A phenylalanine with arginines close on either side is the landmark of this site on a phosphohydrolase-associated domain-containing protein from Pseudomonadota. The surface around it is mostly helical, and an 80-residue minibinder lies against it with its second and third helices. Nothing here is measured: the structures are predictions, and every verdict on binding is inferred from them.

Target sequence: MVLAAAEPGGVAQRFLDGGQPSLEAQLTNLADAIAYNAHDIDDGVRSGLLTLEQLDELPLVRQHRDAALAEYPALAGQPGRRLLFETIRRMLSAQVHDVIDATGAALAQAAPVDADAVRRLPRLVGFSPAMHADSTALKRWLFRALYRHPQVNATTDVAKRVVRELFAAYVAAPQEMPADFAQRPDRHRAVADYVAGMTDRFASREHRRLTGHDAFADLARTLPSADQATLEF

Starting binder: MSERFERFFSYAPDSGDAVHRELRRLLLRLFQTAYEQLKKLAPGDPEMEEEVEEWMKEMEEKFEEFMEIVEELAEKAEES

Each design is made from, and compared with, the reference, meaning the best binder so far. The starting binder is the first reference.

## Design 1: p.Val52Tyr

Mutant p.Val52Tyr; predicted target binding is greatly diminished. Val52, on binder helix 3, rests against the landmark, target Phe85. With tyrosine there, the binder cannot be placed on the target with confidence, so there are no new contacts to read. The large ring plausibly overfills a space that suits valine. The reference keeps Val52.

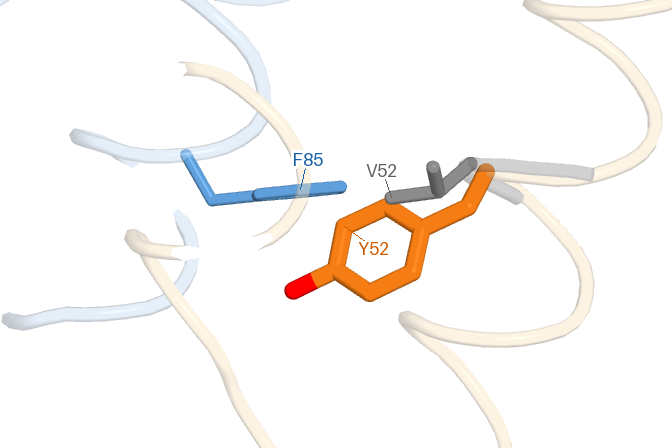
The p.Val52Tyr variant laid onto the reference pose, with the old side chain gray, the new one orange and target Phe85 blue. Dashes in these pictures mark polar contacts in a single prediction; the text counts only contacts that most of the models share.

## Design 2: p.Leu41Gln and p.Lys62Tyr

As a result of p.Leu41Gln and p.Lys62Tyr, a great deal of predicted affinity is gained. On binder helix 2, Gln41 keeps leucine's contacts with target Asp42 and Ile88 and its backbone hydrogen bond to Arg81, but leaves Phe85. On helix 3, Tyr62 lies against target His97 and Ile100, as lysine does, and adds a hydrogen bond to Asp101.

An amide may suit the charged surroundings of position 41, while tyrosine offers both a packing surface and a hydroxyl. The credit cannot be divided between them. Both edits enter the new reference.

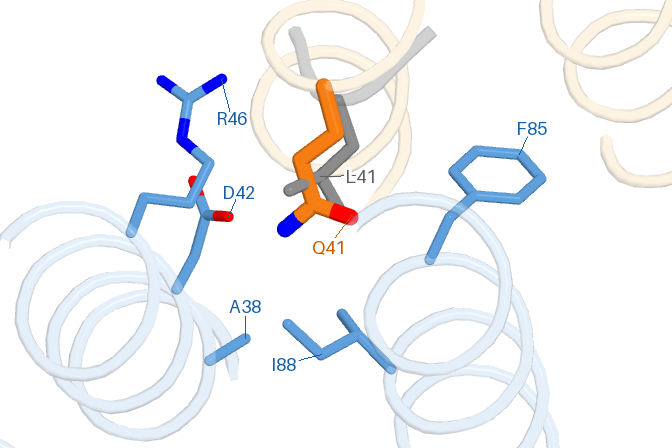
The p.Leu41Gln edit with target Ala38, Asp42, Arg46, Phe85 and Ile88.

## Design 3: p.Gln37Tyr and p.Met48Leu

Combining p.Gln37Tyr with p.Met48Leu is expected to impair binding severely. In the reference, binder Gln37 meets target Ala38 and His39, and binder Met48 lies along target Arg81, Arg82 and Phe85. The variant has no reliable placement. Either a bulky ring or a branched side chain could fit poorly where a flexible one sits, and this design alone cannot tell which. Neither edit is kept.

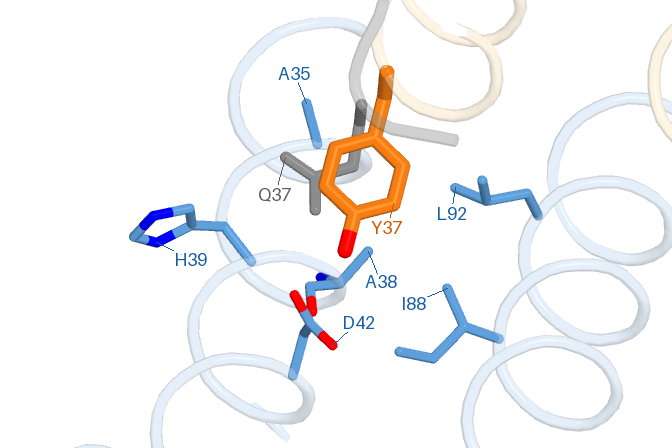
The p.Gln37Tyr edit among target residues including Ala38, His39, Asp42 and Leu92.

## Design 4: p.Gln37Asn

Summary for p.Gln37Asn: a predicted setback. Asparagine, one methylene shorter, gives up target Ala38 and His39 and touches Leu92 instead. Binder Leu38 also loses target Phe85, and binder Trp55 loses target Arg89, though Val19 and Thr33 of the binder find new partners. Since the amide is retained, glutamine's particular reach seems to matter. Gln37 stays.

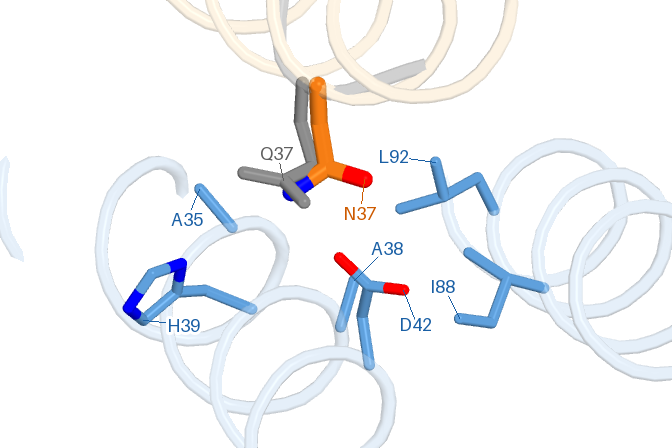
The p.Gln37Asn edit with target Ala38, His39, Leu92 and their neighbours.

## Design 5: p.Thr33Leu

When introduced into this binder, p.Thr33Leu improves modelled binding. Both side chains sit on helix 2 against target Ala31, so the direct contact does not explain the gain. Further along the helix, binder Ala34 now meets target Leu92, binder Gln37 hydrogen bonds to target Asp42, and binder Lys40 pairs with target Asp43. Leucine favours a helix more than threonine does and may seat this stretch better. The edit is carried forward.

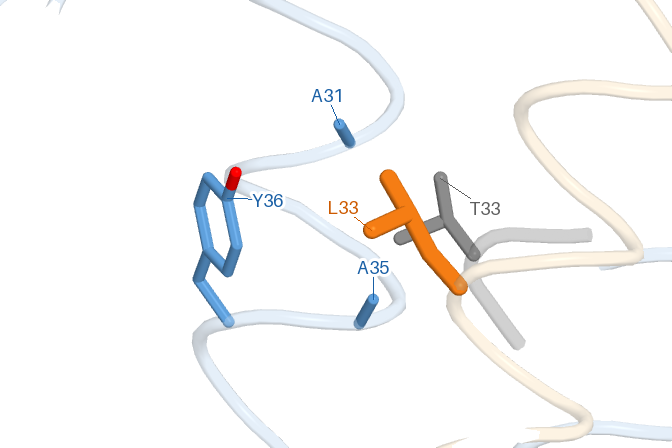
The p.Thr33Leu edit beside target Ala31, Ala35 and Tyr36.

## Design 6: p.Leu38Tyr

Mutant p.Leu38Tyr; computed target binding is sharply diminished. Binder Leu38 nestles among target Phe85, Arg89 and Leu92, whereas the tyrosine variant yields no trustworthy complex. This largely nonpolar recess probably lacks room for a ring tipped with a hydroxyl. The reference is unchanged.

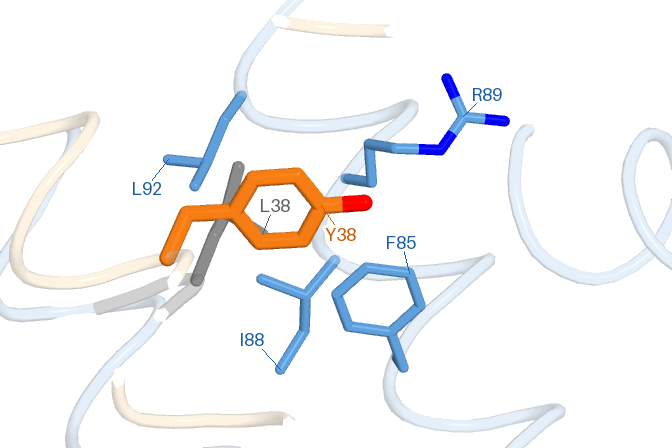
The p.Leu38Tyr variant laid onto the reference pose, with target Phe85, Ile88, Arg89 and Leu92.

## Design 7: p.Leu26Gly

As a result of p.Leu26Gly, predicted affinity is gained. Binder Leu26 leans on target Leu23 and Pro122, while glycine only grazes target Glu24, Leu27 and Thr28. One turn away, binder Glu22 gains a hydrogen bond to the backbone of target Leu23 and settles against target Glu24.

Glycine usually costs both packing and helix stability. Here, removing the side chain may let the start of helix 2 approach the target more closely. This design becomes the reference.

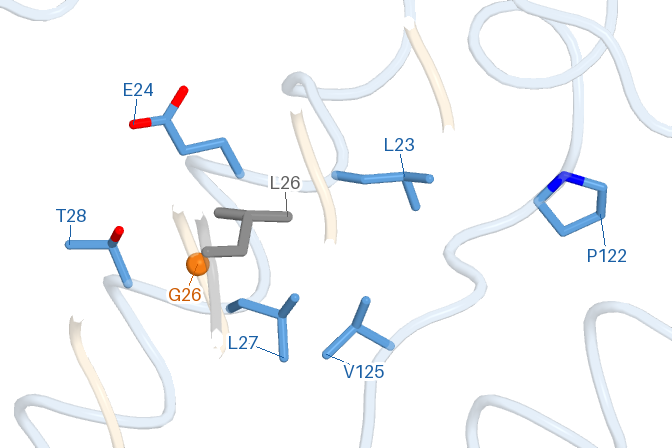
The p.Leu26Gly edit with target Leu23, Glu24, Leu27, Thr28, Pro122 and Val125.

## Design 8: p.Trp55Phe and p.Met59Asn

Together, p.Trp55Phe and p.Met59Asn are predicted to impair binding. On binder helix 3, Phe55 touches target Arg89, Leu92 and Ser93 but cannot make tryptophan's hydrogen bond to that serine. Binder Asn59 trades methionine's contact with target Val96 for a hydrogen bond to His97. Salt bridges to target Asp32 and Asp42 also disappear. Lost nonpolar cover over Val96 is one possible cause, but the edits are not separated here. Both are dropped.

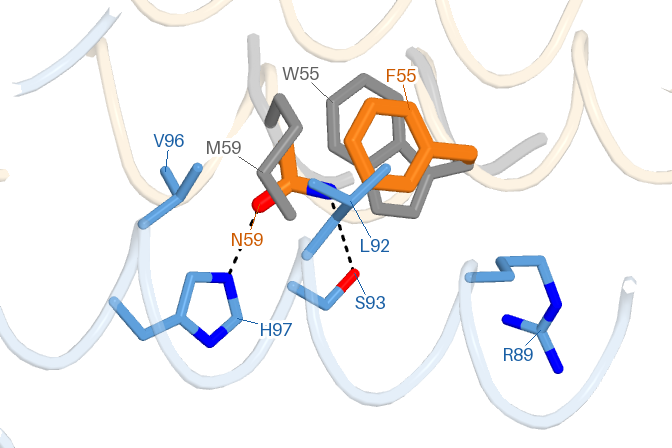
The p.Trp55Phe and p.Met59Asn edits with target Arg89, Leu92, Ser93, Val96 and His97.

## Design 9: p.Glu22Gln and p.Lys40Arg

Summary for p.Glu22Gln with p.Lys40Arg: a roughly neutral change in the prediction. Binder Gln22 keeps the hydrogen bond to the backbone of target Leu23 and adds one to that of Glu24. Binder Arg40 preserves lysine's salt bridges with target Asp42 and Asp43 and reaches His39, but comes near the like charge of Arg46. The main interactions survive, which may explain the even result. The reference stands.

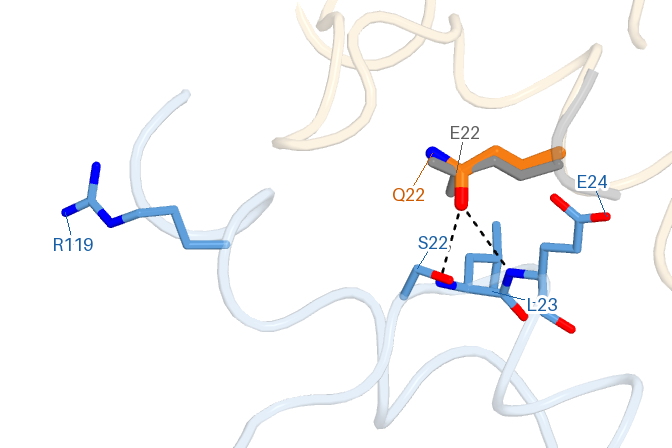
The p.Glu22Gln edit with target Ser22, Leu23, Glu24 and Arg119.

## Design 10: p.Asp17Asn

When introduced into this binder, p.Asp17Asn has no appreciable effect on predicted binding. Asp17 sits in a binder loop with no lasting target contact, and asparagine merely brushes target Val113. The charge here appears to matter little, and the edit is not retained.

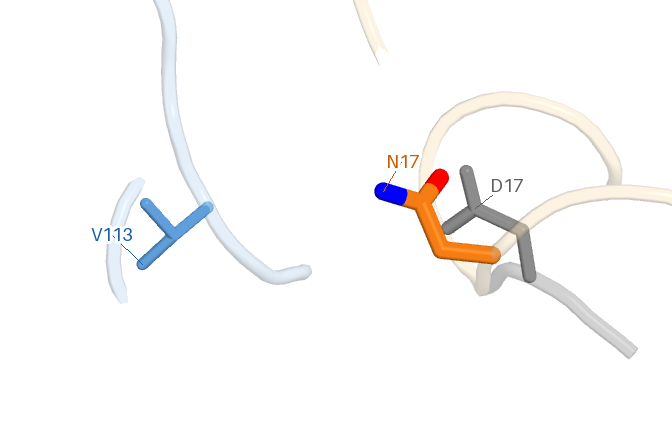
The p.Asp17Asn edit near target Val113.

## Design 11: p.Glu79Arg

Mutant p.Glu79Arg; modelled target binding is preserved. At the far end of binder helix 3, neither side chain engages the target consistently, which is probably why even a charge reversal is tolerated. The reference keeps Glu79.

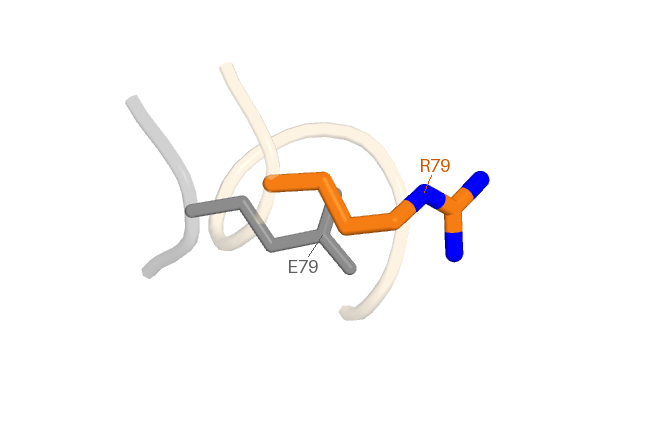
The p.Glu79Arg edit, with no target residue close enough to draw.

## Design 12: p.Gln41Asn

As a result of p.Gln41Asn, much predicted affinity is lost. In the current reference, binder Gln41 fits against target Asp42 and Phe85. Asparagine keeps the backbone hydrogen bond to target Arg81 but exchanges that packing for hydrogen bonds to Asp42 and Arg46. Binder Trp55 also parts from target Arg89. Leucine and glutamine can both reach the target's nonpolar side chains here, so the added polar bonds seem a poor substitute for that contact. Gln41 stays.

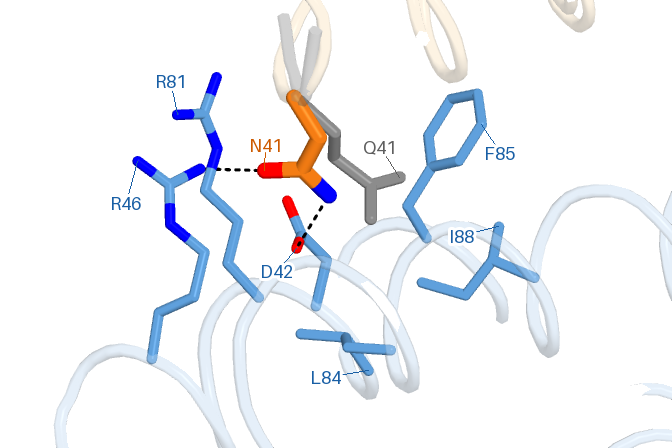
The p.Gln41Asn edit among target residues including Asp42, Arg46, Arg81 and Phe85.

## Design 13: p.Leu30His

The p.Leu30His edit is expected to impair binding heavily. Binder Leu30 occupies a nonpolar patch formed by target Ala31, Ile34 and Val96. Histidine loses Val96, touches the target's own Leu30 and hydrogen bonds to the backbone of Ala31. Binder Leu27 loses target Ile100 as well. Burying a polar ring probably costs more than the bond repays, and the edit is discarded.

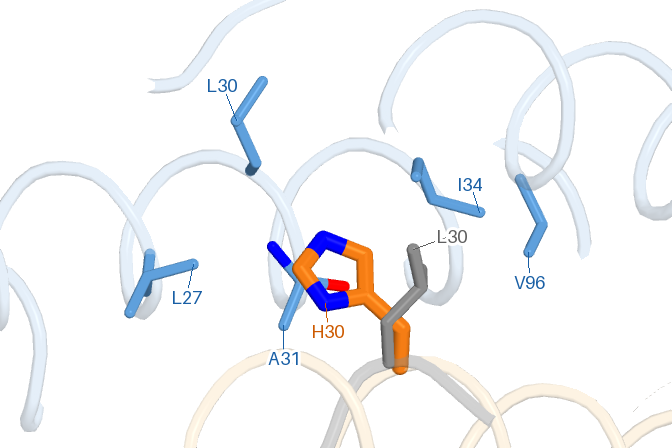
The p.Leu30His edit with target Leu27, Leu30, Ala31, Ile34 and Val96.

## Design 14: p.Ala34Leu and p.Met48Leu

Summary for p.Ala34Leu with p.Met48Leu: essentially no change in computed binding. Binder Leu34 keeps target Leu92 and adds Ile34 and Ala35, while binder Leu48 holds target Arg82 and Phe85 but releases Arg81. Nearby, binder Leu30 and Phe31 lose target Val96 and Ile100, respectively, so gains and losses may cancel. Tolerance of Leu48 here suggests, without proving, that Tyr37 is the trouble in design 3. Neither edit is adopted.

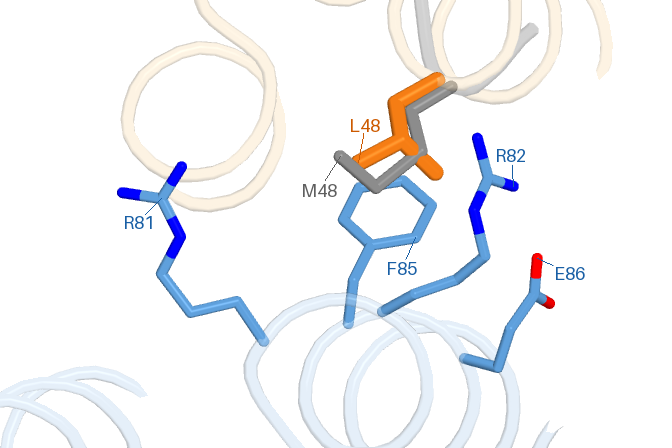
The p.Met48Leu edit with target Arg81, Arg82, Phe85 and Glu86.

## Design 15: p.Trp55Phe

When introduced alone, p.Trp55Phe leaves predicted binding about the same. Tryptophan's contact with target Arg89 and hydrogen bond to Ser93 give way to packing against Leu92 and Ser93. Binder Glu58 now hydrogen bonds to target Ser93 and His97, perhaps compensating. This points to p.Met59Asn, alone or in combination, as the likelier cause of the setback in design 8. The reference keeps Trp55.

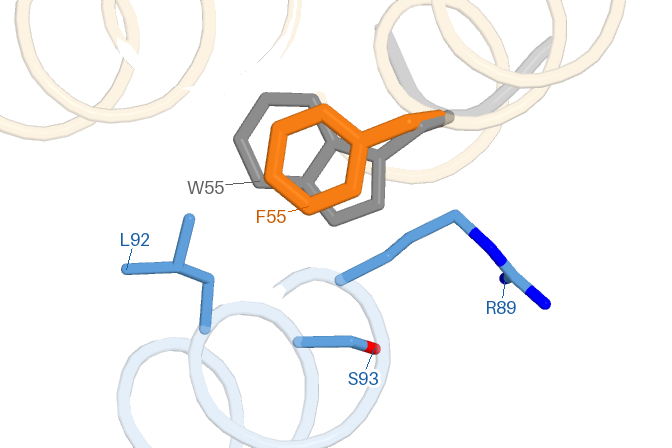
The p.Trp55Phe edit with target Arg89, Leu92 and Ser93.

## The binder and its site

The best binder overall is design 7, which carries p.Leu26Gly, p.Thr33Leu, p.Leu41Gln and p.Lys62Tyr. Its interface is modelled with confidence, and its predicted binding is far better than the starting binder's.

Final binder: MSERFERFFSYAPDSGDAVHRELRRGLLRLFQLAYEQLKKQAPGDPEMEEEVEEWMKEMEEYFEEFMEIVEELAEKAEES

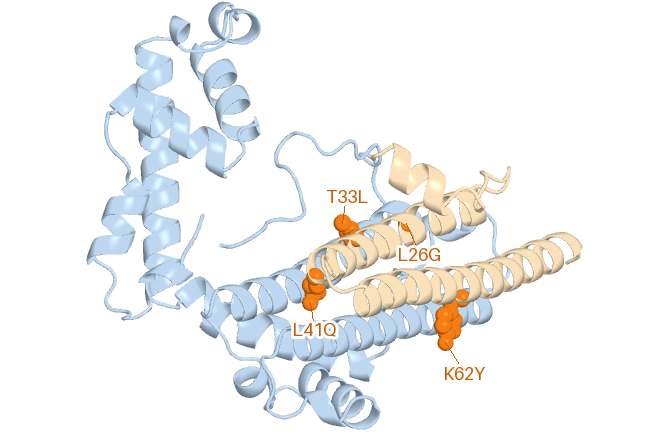
The whole final complex, with the target pale blue, the binder pale orange and side chains that differ from the start as orange spheres.

The predictions favour a closely fitted nonpolar core. Binder Leu38, Met48 and Val52 surround target Phe85, binder Leu30 and Leu33 cover target Ala31, and binder Phe31 and Met59 meet target Val96. They also favour glycine over leucine at binder position 26, and the pairing of Gln41 with Tyr62, although the tyrosine's hydrogen bond to target Asp101 is absent from the final model.

Around that core, the modelled interface uses long polar side chains. Binder Gln37 and Gln41 reach target Asp42, a positive residue at binder position 40 pairs with target Asp42 and Asp43, and binder Glu47 and Glu51, both untested, pair with target Arg82. Binder positions 17, 22 and 79 tolerate the edits tried, and position 55 accepts tryptophan or phenylalanine.

The predictions argue against tyrosine at binder positions 38 and 52, histidine at 30 and asparagine at 37 or 41, and less certainly against tyrosine at 37 and asparagine at 59. On this target, a hydrogen bond gained at the expense of core packing is repeatedly predicted to be a poor trade.